Nanobody substitutions against a Desulfonatronospira FlgN family protein

The binder covers a helical surface of the target, a FlgN family protein from Desulfonatronospira. Several leucines lie on this surface, along with lysine, arginine, glutamate and glutamine side chains.

Target sequence: MDIMAGLKRQKLALKLLHLLLQEEYAALMNNQPDKVSSLEFSLQELVRQMIREKEDVINAVQEAGFEGLGDYISSLDKKRAQKHMDLMNQLQDEEKKMALQAMKNATMAKALSDQSTALAREFFQQVSPRKPDTYSADGRRYAELSREGGFIRGRM

Starting nanobody (VHH) sequence: EVQLVESGGGLVQPGGSLRLSCAASGRTDSINFLGWFRQAPGQEREFVALILLASGATDYSDSAKGRFTISRDNAKNTVYLQMNSLKPEDTGVYFCAAFAVPPPFRDYWGQGTQVTVSS

Folding the sequences together gives this model.
């Protein structure tokens, strides 16, 4: 595996993730729950693949005989080492931007979930029975995503 | 299973404009993003512009902001890159890219079109 190519692919994936999070924030603000659910699926799958590909980069570094990416970069000539360092700084910047957007989304989703819980409580007081299996699965998934501070939670 | 064909490259003077096109065909229903990347001789391929097909939301590299515009024509399965105020450092091969986000994450690339900015 080409380590530089793997790192560039992670930078690309972070850009895609950030744009999807911005779209999710807009869908939250416009009360579009079906769109939010679709975006959350894409976000979770992208994050899962990013984790696997990050592990692939780490494994490639270790197979080359280095303990970590820092040790690998230290073994390179000055020009190549600088290219890797610049890319790592760009990755860190993209990660910070993504994390800030994810936190913003999480705060919004929690506020909307709290409203939905209050409305559901009022509906139950009117003694209109629900079909628990259908609503419970959907409602629990919403509440869990909101409680964990955003829609990037799943199996991460 | 997704084919991307770029066109519109050429030789242009500094300050000039070009419009690149990328026609997508095949199983395009799964594609979430279309974008443009470029590669100068001896350099790594770098991001230029990206569009999310569902909403039309866009992102640009710092060097492209304010000069380049990505857009699409849904009726033709085509994405465009309008490049204005071109500079010699914009010279390179421009690649169209498509990304599917649902599993697995997949990327598809075109063959590239040459853009040369020279007096």
């Amino acid at each position: 595996m080409d380590i530089m190519a793997g790192l560039k692919r992670q930078k690309l994936a972070l850009k895609l993730l950030h744009l999807l999070l911005q779209e999710e924030y807009a869908a939250l603000m416009n009360n579009q729950p079906d769109k939010v659910s679709s975006l959350e699926f894409s976000l979770q799958e992208l994050v899962r693949q990013m984790i696997r590909e990050k592990e692939d980069v780490i494994n490639a570094v270790q197979e080359a005989g280095f303990e970590g990416l820092g040790d690998y970069i230290s073994s390179l000539d000055k020009k190549r080492a600088q290219k890797h360092m610049d890319l790592m700084n760009q990755l860190q910047d993209e990660e910070k931007k993504m994390a800030l957007q994810a936190m913003k989304n999480a705060t919004m989703a929690k506020a909307l979930s709290d409203q939905s819980t209050a409305l559901a409580r009022e509906f139950f007081q009117q003694v209109s029975p629900r079909k628990p299996d259908t609503y419970s699965a959907d409602g629990r998934r919403y509440a869990e995503l909101s409680r964990e501070g955003g829609f990037i939670r799943g199996r991460m | 299973e997704v084919q991307l064909v770029e066109s519109g490259g050429g030789l242009v003077q500094p300050g000039g404009s070009l419009r690149l096109s990328c026609a997508a065909s095949g199983r395009t229903d799964s594609i979430n993003f279309l974008g443009w990347f470029r590669q100068a001789p001896g350099q790594e391929r770098e991001f230029v512009a990206l569009i999310l097909l569902a909403s039309g939301a866009t992102d640009y590299s710092d060097s492209a902001k304010g000069r380049f515009t990505i857009s699409r024509d849904n009726a033709k399965n085509t994405v465009y890159l309008q490049m204005n105020s071109l500079k010699p450092e914009d010279t390179g091969v421009y690649f169209c890219a498509a990304f599917a986000v649902p599993p697995p994450f997949r990327d598809y690339w075109g063959q590239g079109t040459q853009v040369t900015v020279s007096s």

All structures and effects described here come from calculation, and none has been measured. Residues are numbered sequentially along each chain, not by an antibody scheme. Each design is made from the best one so far, called the reference, and is compared with it. The first reference is the starting nanobody, which has no reliable placement on the target.

1. F33W enlarges an aromatic side chain in the binder's CDR1, where the contacts of Phe33 cannot be assigned. The predicted effect is negative, and Phe33 stays. The variant's position on the target is also uncertain, so there is no structural explanation.

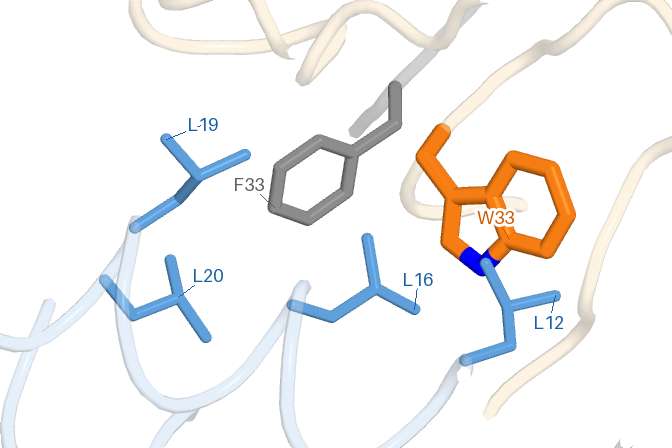
F33W with target Leu12, Leu16, Leu19 and Leu20, showing the old side chain in gray, the new one in orange and target residues in blue. These views use one predicted model apiece and draw its polar contacts as dashes; some don't hold up in repeat predictions, and the text doesn't count them.

2. V101G removes the side chain of Val101 in the binder's CDR3, whose partners are likewise unknown. The calculation disfavors the substitution, and it is dropped. Glycine may make the loop too flexible, but neither model is dependable enough to support that idea.

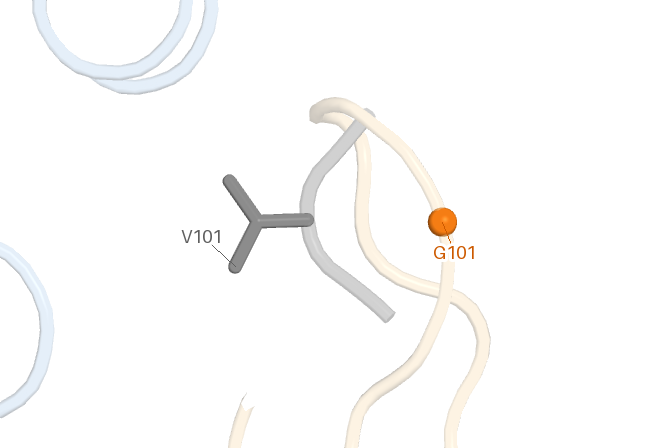
V101G, with the old binder laid onto the new pose and no target residue near enough to draw.

3. F105D puts a small acidic residue in place of binder Phe105, a CDR3 residue with no assignable contacts. This is expected to reduce affinity, so the starting sequence remains the reference. The binding mode is still unresolved, and the loss of hydrophobic surface is only a possible cause.

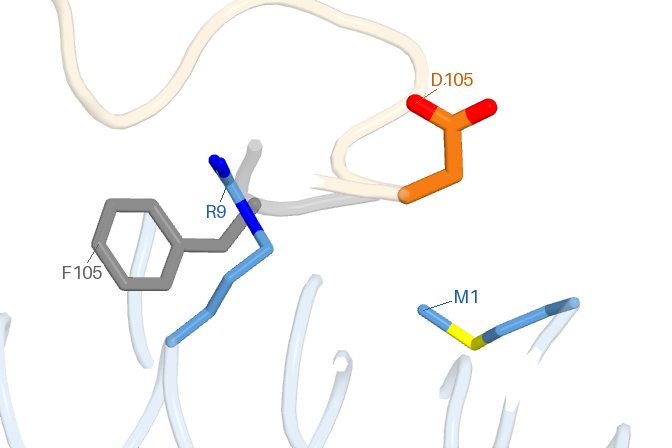
F105D with target Met1 and Arg9, the old binder laid onto the new pose.

4. A57I gives CDR2 a larger, branched side chain at binder Ala57, whose contacts are undefined. The predicted effect is positive, and this design becomes the reference. The nanobody now has a credible pose, with Ile57 against target Gln22 and Glu23. Isoleucine probably reaches the aliphatic stems of these polar residues better than a methyl group can.

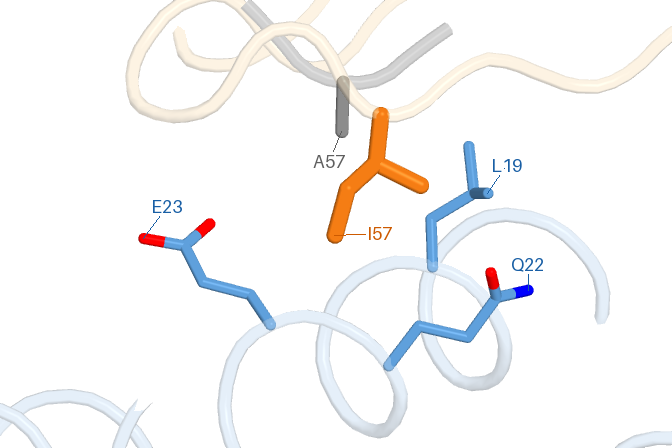
A57I with target Leu19, Gln22 and Glu23.

5. F99Y adds a hydroxyl to binder Phe99, which rests on target Leu12 and Leu16 from CDR3. Predicted affinity falls sharply, and the substitution is discarded. The variant cannot be placed reliably. A likely reason is the cost of burying a hydroxyl among leucine side chains that offer it no hydrogen bond.

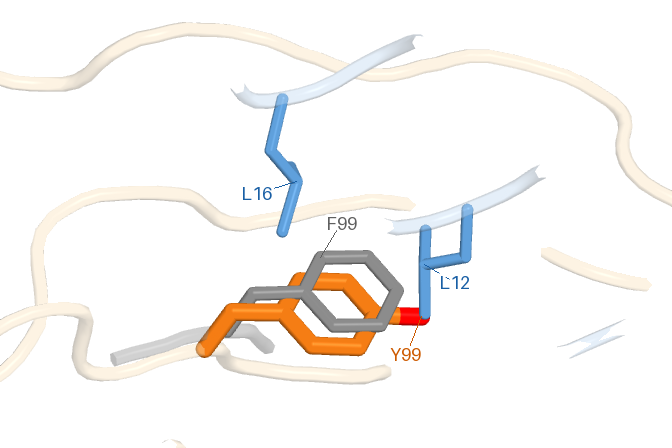
F99Y with target Leu12 and Leu16.

6. L52F introduces an aromatic ring in CDR2, where binder Leu52 contacts target Leu20 and Glu23. The design is strongly disfavored by the calculation, and Leu52 is kept. No trustworthy pose emerges, perhaps because the broad, rigid ring does not fit the space that leucine occupies.

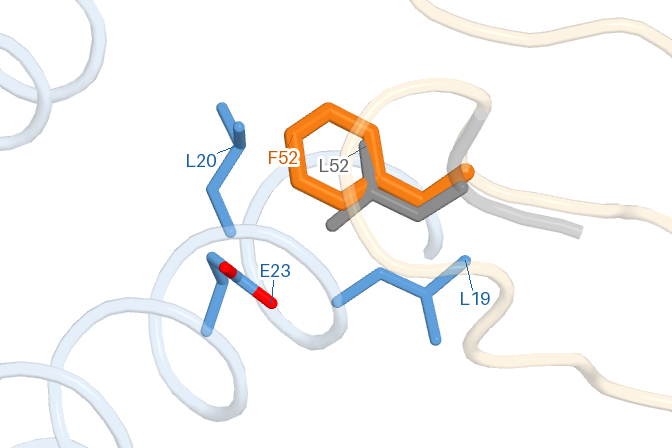
L52F with target Leu19, Leu20 and Glu23.

7. I57Y replaces the binder isoleucine that lies against target Gln22 and Glu23. The predicted effect is strongly negative, so Ile57 stays. The placement of the nanobody becomes uncertain again. With both alanine and tyrosine behind isoleucine, this position appears to suit an aliphatic side chain of intermediate size.

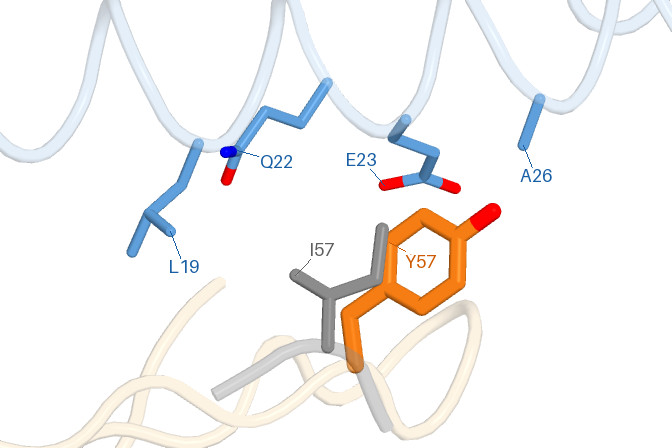
I57Y with target Leu19, Gln22, Glu23 and Ala26.

8. D107Y changes Asp107 in the binder's CDR3, which forms a salt bridge with target Arg9. It is expected to reduce affinity greatly and is not carried forward. The new contacts cannot be read with confidence, but neutral tyrosine cannot form the ion pair, which suggests that this charge helps position the loop.

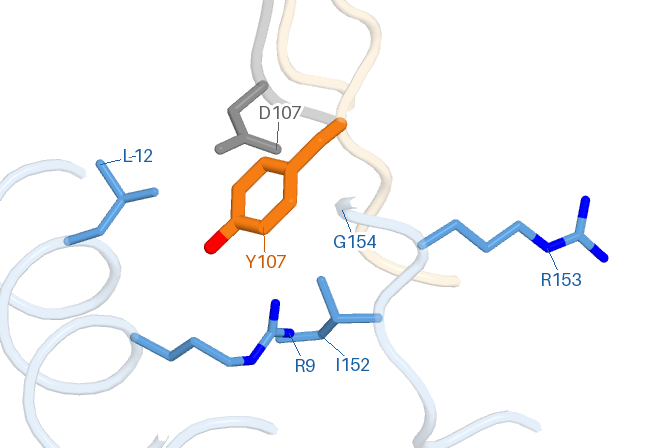
D107Y with target Arg9, Leu12, Ile152, Arg153 and Gly154.

9. F33Y adds a hydroxyl to binder Phe33, which in the current reference sits on target Leu16, Leu19 and Leu20. Predicted affinity falls steeply, and the reference is unchanged. The model no longer settles on a clear binding mode. As at binder position 99, a polar tip probably suits the leucines poorly, and the earlier tryptophan result also fits a site with little tolerance for extra bulk or polarity.

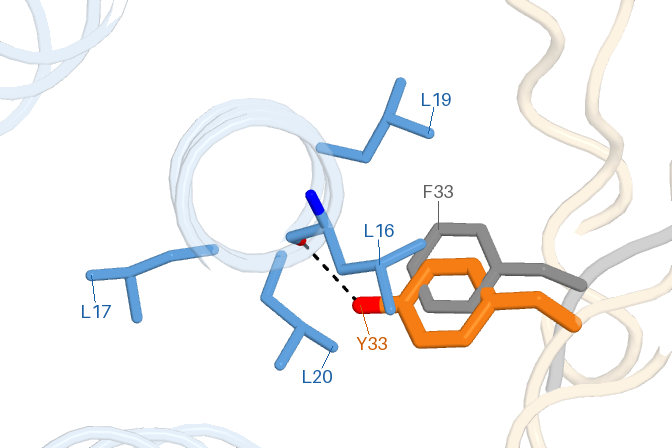
F33Y with target Leu16, Leu17, Leu19 and Leu20.

10. F99L exchanges the binder ring that contacts target Leu12 and Leu16 for a smaller aliphatic group. The calculation disfavors it, and Phe99 is retained. Leu99 touches the same leucines, and binder Phe105 gains a backbone hydrogen bond to target Arg9. Leucine seems to preserve the nonpolar character that tyrosine disturbs, while filling the site less fully than phenylalanine.

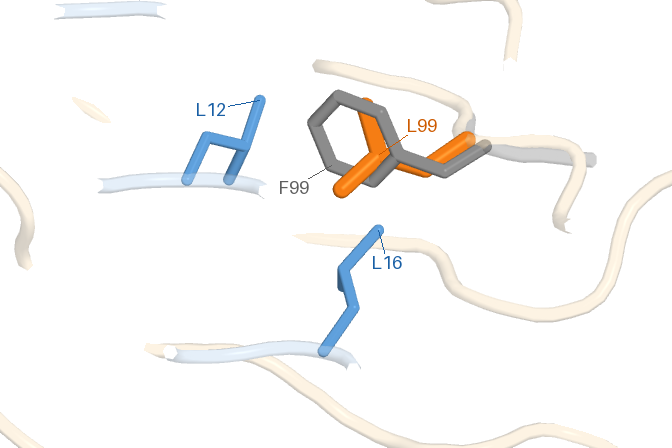
F99L with target Leu12 and Leu16.

11. F105H alters a binder residue that lies against target Arg9, Leu12, Leu16, Leu46 and Gln49 and makes a backbone hydrogen bond to Gln49. The predicted effect is large and negative, so Phe105 stays. The variant lacks a dependable pose. Histidine and the earlier aspartate are both smaller and more polar, and probably cover the leucines less well.

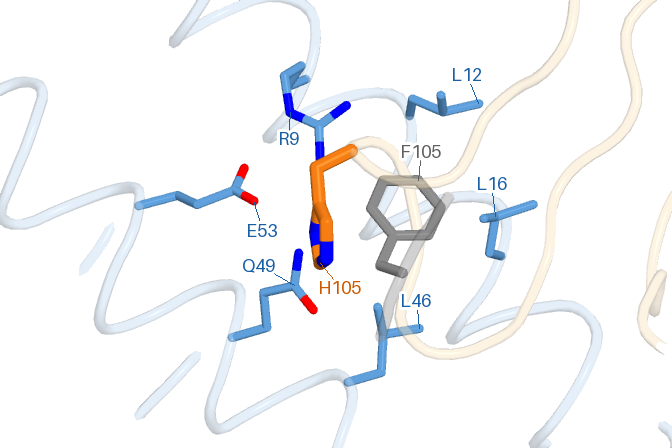
F105H with target Arg9, Leu12, Leu16, Leu46, Gln49 and Glu53, the variant laid onto the earlier design's pose.

12. L52P places proline where binder Leu52 meets target Leu20 and Glu23. Predicted affinity falls, and the design is set aside. Pro52 keeps the Glu23 contact but does not reach Leu20, and binder Phe105 loses its packing against target Gln49. Proline may be too short or too constraining here, just as phenylalanine may be too bulky.

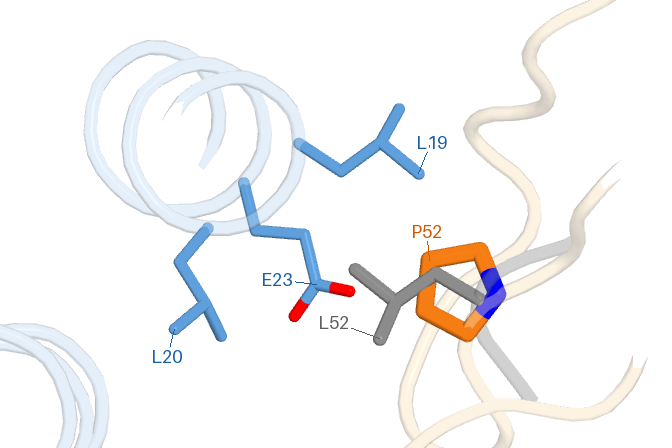
L52P with target Leu19, Leu20 and Glu23.

13. P102L replaces binder Pro102, a CDR3 residue in contact with target Glu45, Leu46 and Gln49. The substitution is expected to enhance affinity greatly and joins A57I in the reference. Leu102 itself only grazes target Ser42 and Glu45. Elsewhere, binder Phe37 gains contact with target Leu12, and binder Leu50 with target Leu16. Binder Phe105 leaves target Arg9 and Leu12, and its backbone hydrogen bond moves from target Gln49 to Glu45. The benefit may come from releasing the proline's backbone constraint and letting the interface resettle.

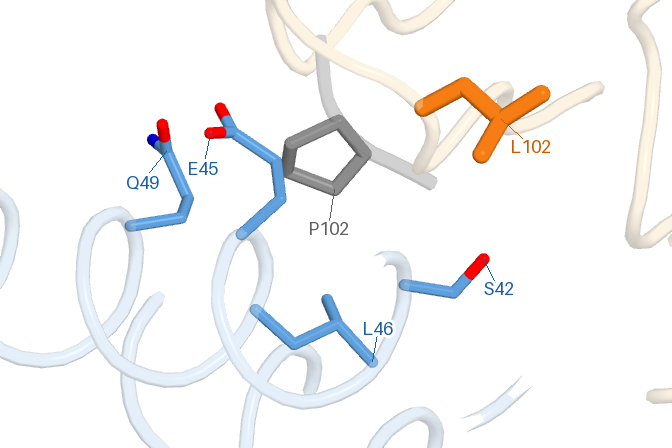
P102L with target Ser42, Glu45, Leu46 and Gln49.

14. V101I adds one carbon to binder Val101, which touches target Ser42 and Leu46. The predicted effect is negative, and valine is kept. Ile101 contacts target Leu20 and Leu46, binder Leu102 reaches target Phe41, and binder Phe105 loses both its packing and its backbone hydrogen bond with target Glu45. These mixed changes give no clear cause, although the glycine and isoleucine results together suggest a narrow size preference.

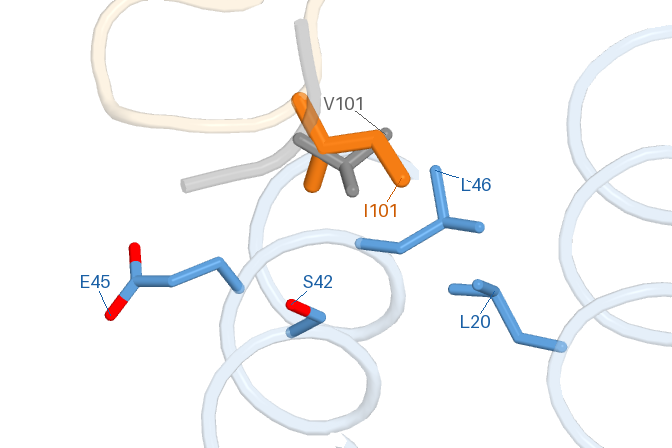
V101I with target Leu20, Ser42, Glu45 and Leu46.

15. P104S substitutes serine for Pro104 in the binder's CDR3, which only brushes target Glu45. Predicted affinity rises sharply, making this design the reference. Ser104 is just as marginal a contact, but its neighbors rearrange. Binder Val101 gains target Glu45, and binder Leu102 gains target Phe41 and Ser42. Binder Pro103 and Phe105 stop packing against Glu45, and the Phe105 backbone hydrogen bond to it is lost. A more flexible backbone may let the loop seat better. Design 14 loses the same hydrogen bond with the opposite outcome, so that loss alone explains neither result.

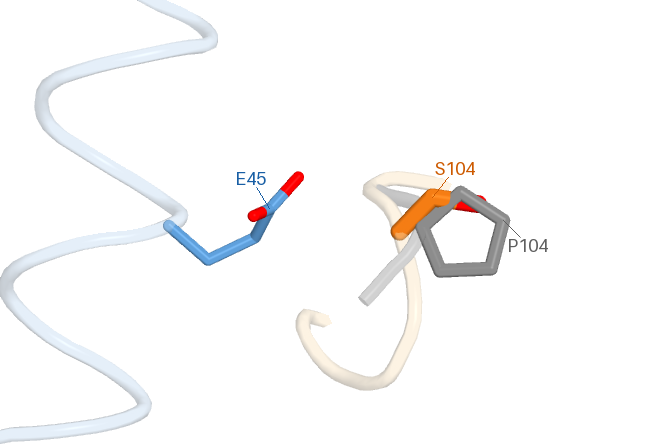
P104S with target Glu45.

16. D59S removes the charge of binder Asp59 in CDR2, the salt-bridge partner of target Lys15. The calculation strongly disfavors this design, and Asp59 stays. The pose shifts, with Ser59 touching and hydrogen bonding to target Glu23. Binder Phe47 gains target Leu19, and binder Ile57 gains target Lys35 and Leu39. However, binder Phe33 loses target Leu19, while target Lys8 loses its salt bridge with binder Glu44 and its backbone hydrogen bond with binder Arg45. The ion pair with Lys15 probably helps hold the whole nanobody in register.

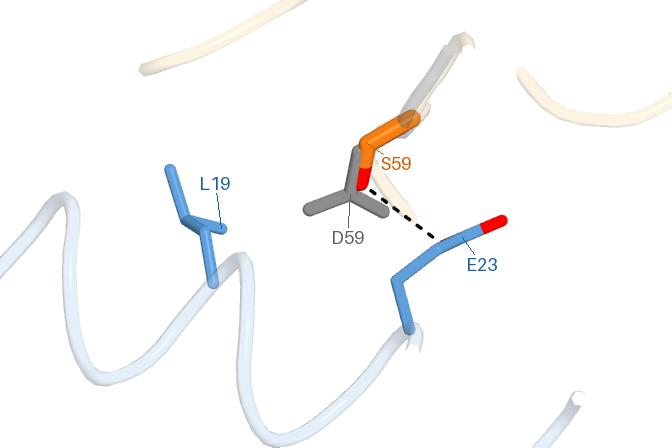
D59S with target Leu19 and Glu23, the old binder laid onto the new pose.

17. P103L changes the remaining CDR3 proline, binder Pro103, which makes only glancing contact with target Glu45. It is expected to reduce affinity considerably and is not adopted. Leu103 is similarly peripheral, and binder Leu102 loses its packing against Glu45. So small a change in contacts does not account for the size of the effect. This proline may support a useful loop shape.

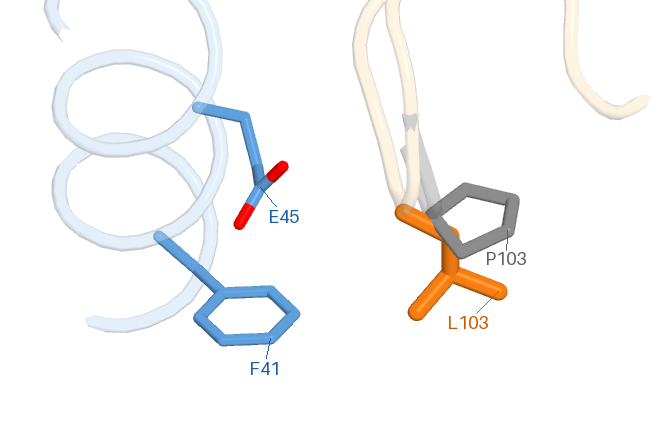
P103L with target Phe41 and Glu45.

The best design overall is design 15, A57I+P102L+P104S. Its predicted affinity is far above that of the starting nanobody, and its interface is modelled with confidence.

Final sequence: EVQLVESGGGLVQPGGSLRLSCAASGRTDSINFLGWFRQAPGQEREFVALILLASGITDYSDSAKGRFTISRDNAKNTVYLQMNSLKPEDTGVYFCAAFAVLPSFRDYWGQGTQVTVSS

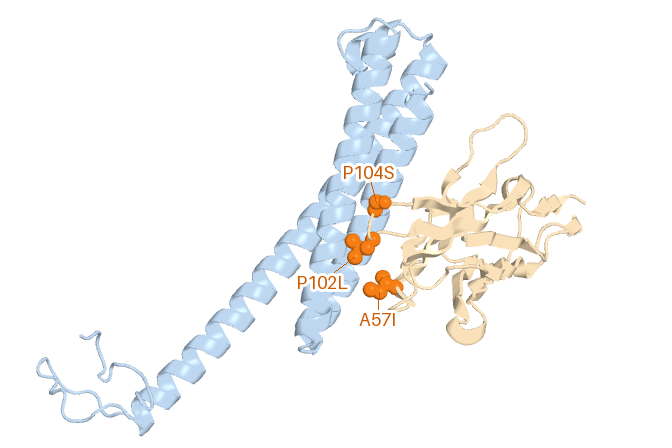
The final complex, with the target in pale blue, the binder in pale orange and the side chains of A57I+P102L+P104S as orange spheres.

Against this target, the predictions favor a binder that covers the leucines with nonpolar side chains. Binder Phe33 lies on target Leu16, Leu19 and Leu20, binder Phe99 on target Leu12 and Leu16, and binder Phe105 on target Leu16, Leu46 and Gln49. Phenylalanine is preferred to every alternative tried at these positions. Beside them, aliphatic residues of the appropriate size are favored: binder Leu52 and Ile57 around target Leu19 and Glu23, and binder Val101 and Leu102 around target Ser42 and Glu45.

The predictions also favor acidic partners for the target's basic residues, with binder Asp59 facing target Lys15 and binder Asp107 facing target Arg9. Binder Glu44 pairs with target Lys8, although neither it nor the contacting framework residues Phe37, Arg45 and Phe47 are varied here. In CDR3, the preferred combination is Leu102, Pro103 and Ser104, apparently because of loop shape, so each proline needs to be judged separately.

The changes to avoid, as modelled, are polar groups on the leucine patch, aromatic bulk at binder positions 52 and 57, shorter side chains at 52 and 99, a change of size at 101, leucine in place of Pro103, and loss of the negative charge at 59 or 107.